The surface this binder covers on the Ricin B lectin domain-containing protein from Rhizoctonia solani is made mostly of loops. They carry aromatic, small polar, acidic and aliphatic side chains, and the strands contribute an arginine and a lysine.

Target sequence: MSISDGIYRIFNVGNEKYRLAFYDSDTVKANDSSNVKVEIKNVTSGQQIRFNDSGVNPSTSDWFGYNTNLKPNNRVIQRTNKQGLTGDNLLWAITSAGPEQYSIKVWNGDAAWTLPSNPGNPTDINLEPSGGKPEQLWKIEKA

Starting sequence of the 83-residue helical minibinder: GISEEVRRLIRELREAVEGSEKPDKNQIARLLNQILGDLNDMSEEAFRVFRKMLRLSEAMGTDYEKFKRDMREAINEFERLVN

In silico complex, binder last:
């Protein structure tokens, strides 16, 4: 089943205390105490994800993305406007992996959101080849 | 009004800003992340002040006393707007 548009909290299955976190950073972080929410929006070919502005309109948050022109292309990017990212580089493929569990992958590849095995606090979220491991599974719960 | 949990988080935020010579911006960011997640709705004005606090934390340099003054003012304004 595809995820519906809405406001969600995202938790890592492999380490359930870790949640998406809003930092002054080019990259999306996770930490073990955040309670922030994200907006998920379905578009023609995939999903867009950004931090929720707590109902303020218009939102000023960038859509999360990835930069396939950089090597290594291995992080989820928060400041996507700063990097000039457009099009497919702002798209994700969110697919069900069980009850309330999802994989989040780049739209045009196999790289999946992955919490590092011994995460810092805070930590970046890596983009790594999909292997179905718990660190690549996310609970996405309506907020 | 705001919940008891959000009030507690605001008190912890004040301590993180004021309670040491060199504030820990990661601790401040974590507290702001908890506050943002626990508020349901806030006014546009309150959210602008919230974003100001985040930007102040992002821009904290080595003038810690200026940071503390600016952040204290922002926290006071934020609390006024959400209470």

Structures and outcomes alike are computed rather than measured, with each verdict on binding drawn from a prediction of the interface. Every trial mutates the parent sequence, meaning the best binder up to that point, and is compared with it.

## Trial 1: N33Y

Problem: What does N33Y, in helix 2 of the binder, do?

Solution: It is predicted to be harmful. Tyrosine replaces a small amide with a bulky ring, but neither version can be placed reliably on the target, so contacts cannot explain the result.

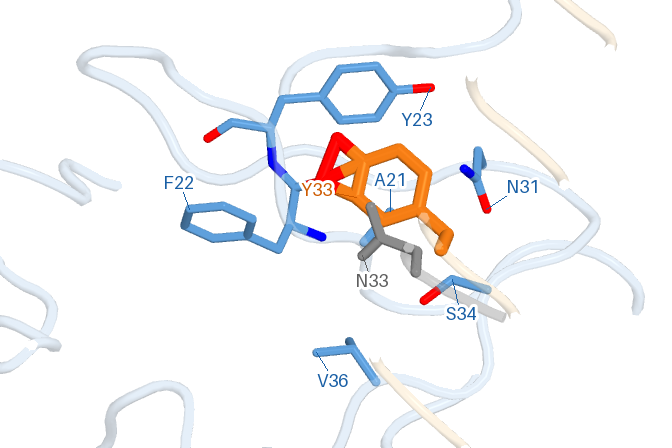
N33Y, with the old side chain in gray, the new one in orange, and target residues including F22, Y23 and S34 in blue. Dashes in these pictures mark polar contacts in a single prediction; the discussion ignores those that don't recur across predictions.

## Trial 2: G37E and N40G

Problem: How does the binder fare with G37E in helix 2 and N40G in the following loop?

Solution: The pair is predicted to be harmful. One position gains a charged side chain while the other loses its amide. With no dependable binding geometry before or after, the cause stays open.

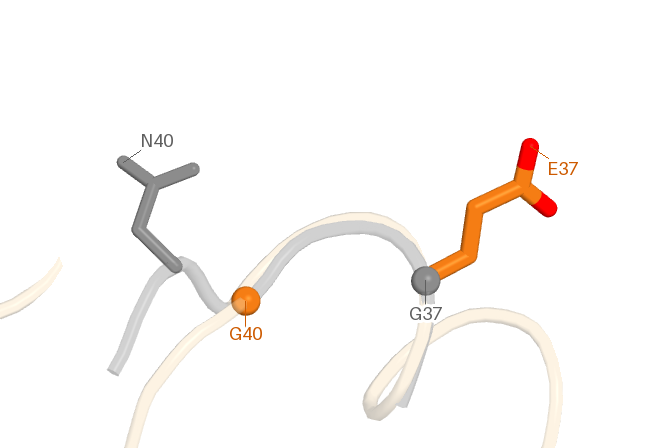
G37E and N40G, with the old binder laid onto the new pose and no target residue near enough to draw.

## Trial 3: D38N

Problem: Does removing a negative charge from helix 2 with D38N matter?

Solution: The mutation is predicted to be harmless, ranking about level with the parent sequence, which is retained. The binder's placement is uncertain with either acid or amide.

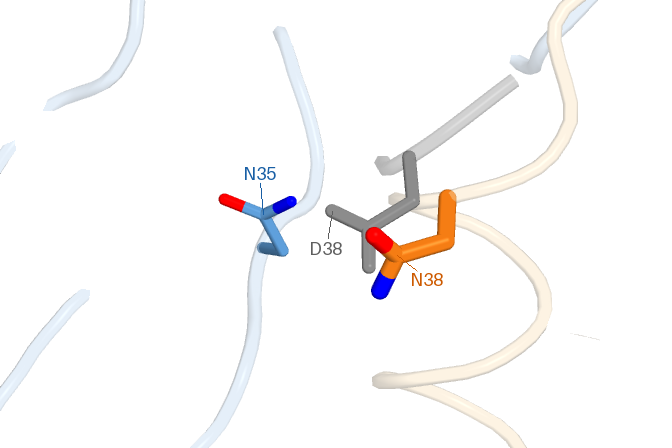
D38N beside target N35.

## Trial 4: E58Q

Problem: What about a similar exchange in helix 3, E58Q?

Solution: This one is predicted to be helpful. The binder now takes a well-defined position, with Q58 lying against target Y23 and D24 and hydrogen bonding to the D24 backbone. Glutamine plausibly avoids repulsion from that aspartate, and its amide can donate a hydrogen bond. E58Q joins the parent sequence.

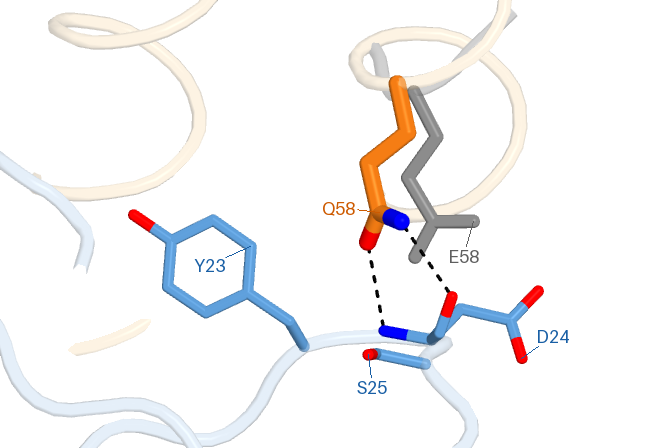
E58Q near target Y23, D24 and S25, with the old binder laid onto the new pose.

## Trial 5: N33M

Problem: What follows from N33M in helix 2?

Solution: It is predicted to be very harmful. Binder N33 nestles among target A21, F22, S34 and V36 and hydrogen bonds to the F22 backbone; with methionine, the placement becomes uncertain. Since tyrosine also fares worse, this site probably favors a compact polar side chain.

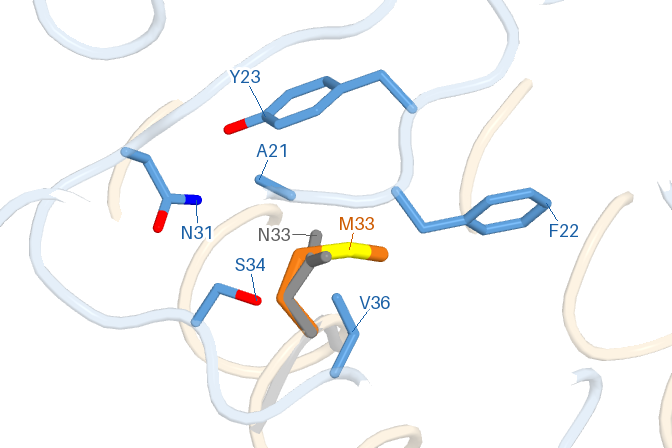
N33M laid onto the earlier design's pose, near target A21, F22, S34 and V36.

## Trial 6: R30T

Problem: Suppose R30T shortens a side chain in helix 2. What changes?

Solution: The prediction is strongly harmful. Binder R30 rests against target S33, and the threonine variant has no reliable docking position. Threonine may lack the reach, though that contact hardly explains so large an effect.

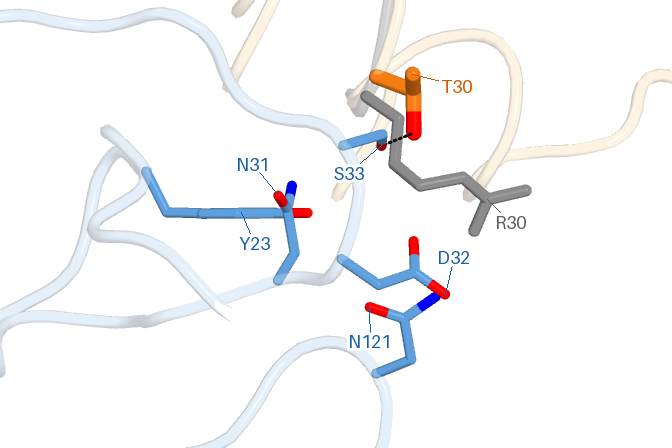
R30T with target Y23, N31, D32, S33 and N121.

## Trial 7: F47R

Problem: How does helix 3 respond to F47R?

Solution: This mutation is predicted to be severely harmful. Binder F47 contacts target F22 and D53, whereas arginine leaves the complex poorly defined. Although arginine could in principle pair with the aspartate, nonpolar packing against the target's ring seems to matter more.

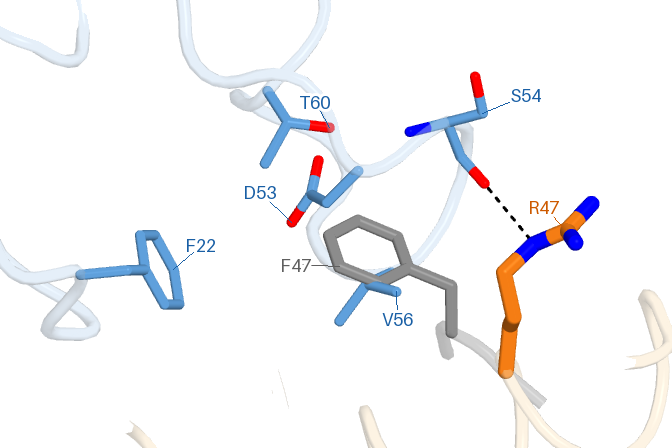
F47R among target F22, D53, S54, V56 and T60.

## Trial 8: D38E and R55L

Problem: What comes of combining D38E in helix 2 with R55L in helix 3?

Solution: Together they are predicted to be harmful. Binder E38 keeps the hydrogen bond to target N35, but L55 only grazes target D24, where arginine sits snugly. Losing a positive charge beside an acid is a plausible cause, although neither mutation is tested alone.

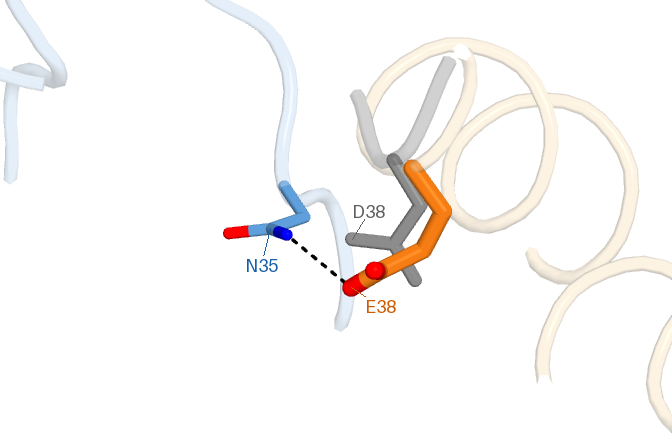
D38E beside target N35.

## Trial 9: S43F

Problem: What is the effect of S43F, in the loop between helices 2 and 3?

Solution: It is predicted to be highly harmful. Binder S43 makes only glancing contact with target V56, yet phenylalanine leaves the binder without a trustworthy placement. The contacts do not explain this; perhaps the ring disturbs the loop's shape.

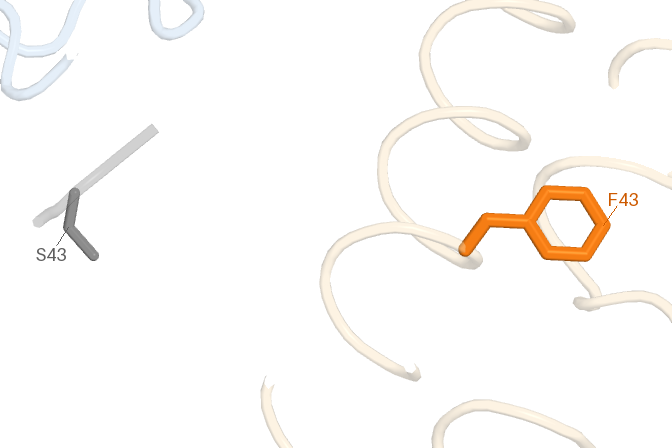
S43F laid onto the earlier design's pose, with no target residue near enough to draw.

## Trial 10: F47V

Problem: Where does F47V, a smaller hydrophobic residue in helix 3, leave the design?

Solution: Valine is predicted to be harmful. It touches target S54 instead of F22 and D53. Binder L36 now meets target D53, and binder R51 and R55 form salt bridges with target D53 and D24 respectively, while binder D38 loses its hydrogen bond to target N35. The added contacts apparently do not compensate. Taken with F47R, this suggests a preference for the aromatic ring.

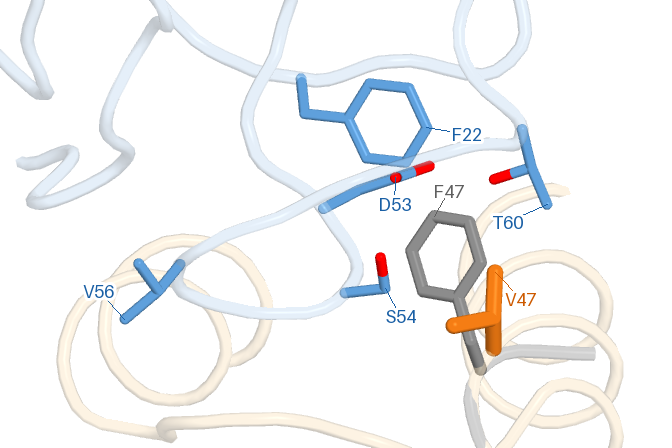
F47V among target F22, D53, S54, V56 and T60.

## Trial 11: M42I

Problem: What does M42I do in the loop after helix 2?

Solution: Isoleucine is predicted to be helpful. Like methionine, it lies against target S54 and shares a backbone hydrogen bond with it. The differences arise elsewhere: backbone hydrogen bonds now join binder N33 to target N35 and binder D41 to target S54, and binder N40 hydrogen bonds to target K37, although binder L54 loses contact with target Y23. The branched side chain may steady the loop in a suitable shape. M42I is carried forward.

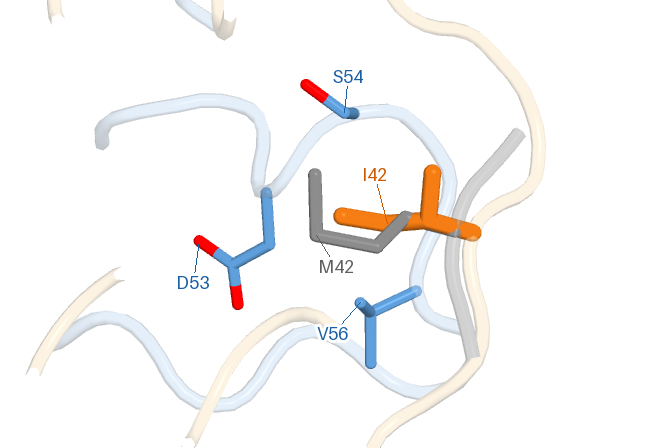
M42I with target D53, S54 and V56.

## Trial 12: I42E

Problem: And if the same loop position takes I42E?

Solution: The change is predicted to be harmful. Glutamate merely brushes target S54 and V56, giving up the backbone hydrogen bond to S54. Binder N33 and L36 lose backbone hydrogen bonds to target N35 and S54 respectively, and binder F50 parts from target F22. A negative charge near target D53 may displace a loop that either hydrophobic residue supports.

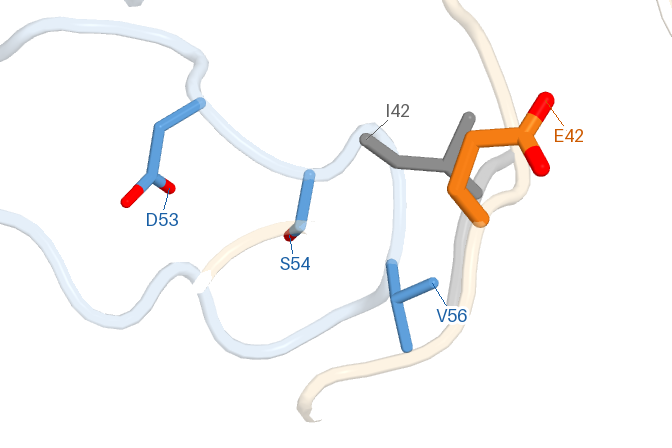
I42E with target D53, S54 and V56.

## Trial 13: Q34I and E44N

Problem: How do Q34I in helix 2 and E44N in helix 3 fare together?

Solution: The combination is predicted to be harmful. Binder I34 preserves the contact with target S33, while the shorter N44 scarcely reaches target V56, which glutamate lies against. Either that looser fit or a nonpolar group beside serine could be responsible.

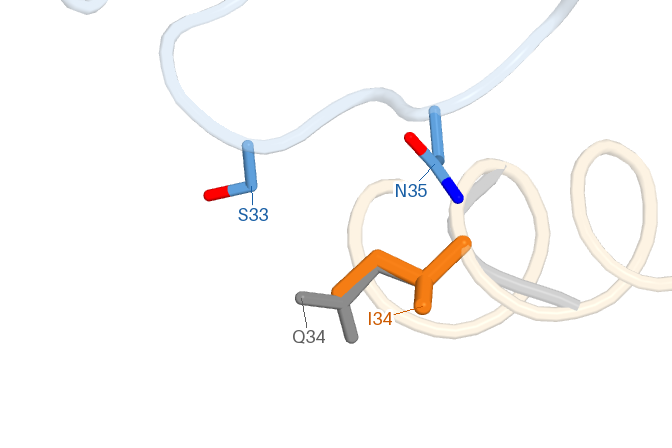
Q34I beside target S33 and N35.

## Trial 14: Q34S and G37L

Problem: What happens when helix 2 takes both Q34S and G37L?

Solution: They are predicted to be very harmful. In the parent sequence, Q34 touches target S33 and the G37 backbone hydrogen bonds to target R9; the variant cannot be placed with confidence. Leucine may obstruct the close approach that glycine allows, but the serine's share is unknown.

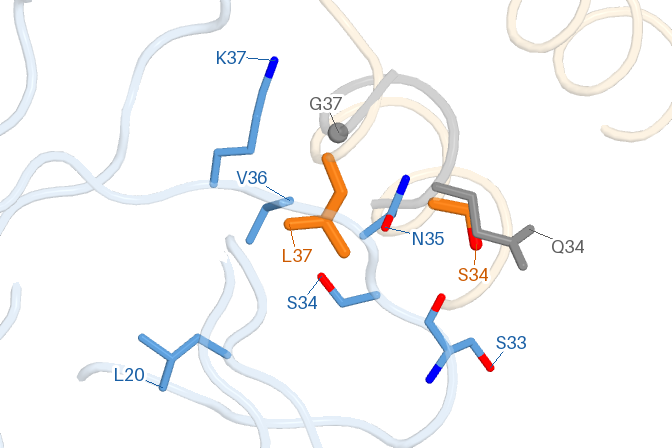
Q34S and G37L laid onto the earlier design's pose, near target S33, S34, N35, V36 and K37.

## Trial 15: N40D and M60K

Problem: What results from the two loop mutations N40D and M60K?

Solution: The pair is predicted to be very helpful. At binder position 40, the hydrogen bond to target K37 becomes a salt bridge, while position 60 has no consistent target contact before or after. Binder L54 regains target Y23, and binder R30 loses target S33. Charge pairing is an appealing explanation, but an indirect effect of M60K cannot be excluded. Both enter the parent sequence.

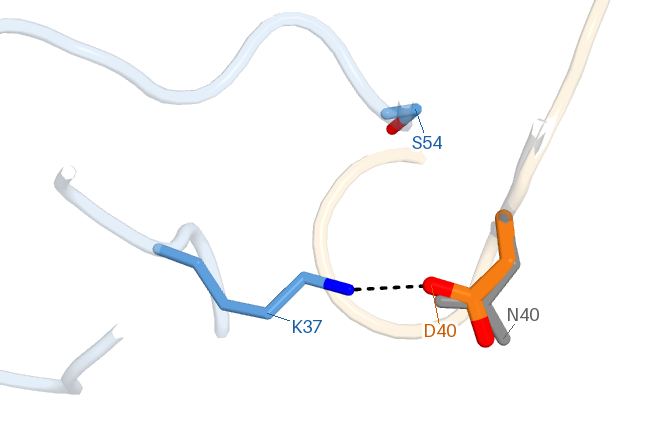
N40D with target K37 and S54.

## Trial 16: A29Y

Problem: What does a new aromatic ring in helix 2, through A29Y, bring?

Solution: It is predicted to be severely harmful. Binder A29 fits against target Y23, and with tyrosine the binding geometry is no longer well defined. There is probably room for a methyl group here but not a ring.

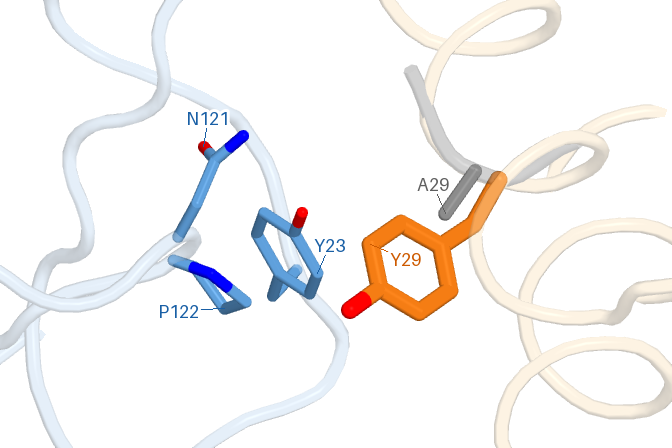
A29Y with target Y23, N121 and P122.

## What the target favors

The best design carries N40D, M42I, E58Q and M60K. Its interface is confidently modelled, and its predicted binding ranks far above that of the start.

Final sequence: GISEEVRRLIRELREAVEGSEKPDKNQIARLLNQILGDLDDISEEAFRVFRKMLRLSQAKGTDYEKFKRDMREAINEFERLVN

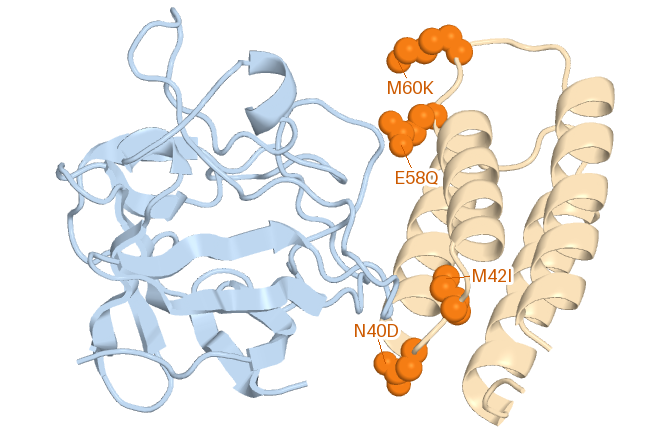
The final complex, with the target in pale blue, the binder in pale orange and side chains that differ from the start as orange spheres.

The predictions favor covering target F22 and Y23 with mostly nonpolar side chains: aromatic F47, supported by binder L36, F50 and L54, with a small alanine at position 29. Beside these, they favor neutral amides at binder positions 33 and 58, which hydrogen bond to the backbone of target F22 and D24 respectively.

In the binder's connecting loop, they favor branched, hydrophobic I42, with the backbone bonded to target S54. Binder G37 near target R9 and an aspartate at position 40 facing target K37 also appear suitable, though both positions change only in paired mutations.

The predictions argue against bulk at binder positions 29, 33 and 43, glutamate at 42 or 58, threonine in place of R30, and losing the ring at 47, even when salt bridges form elsewhere.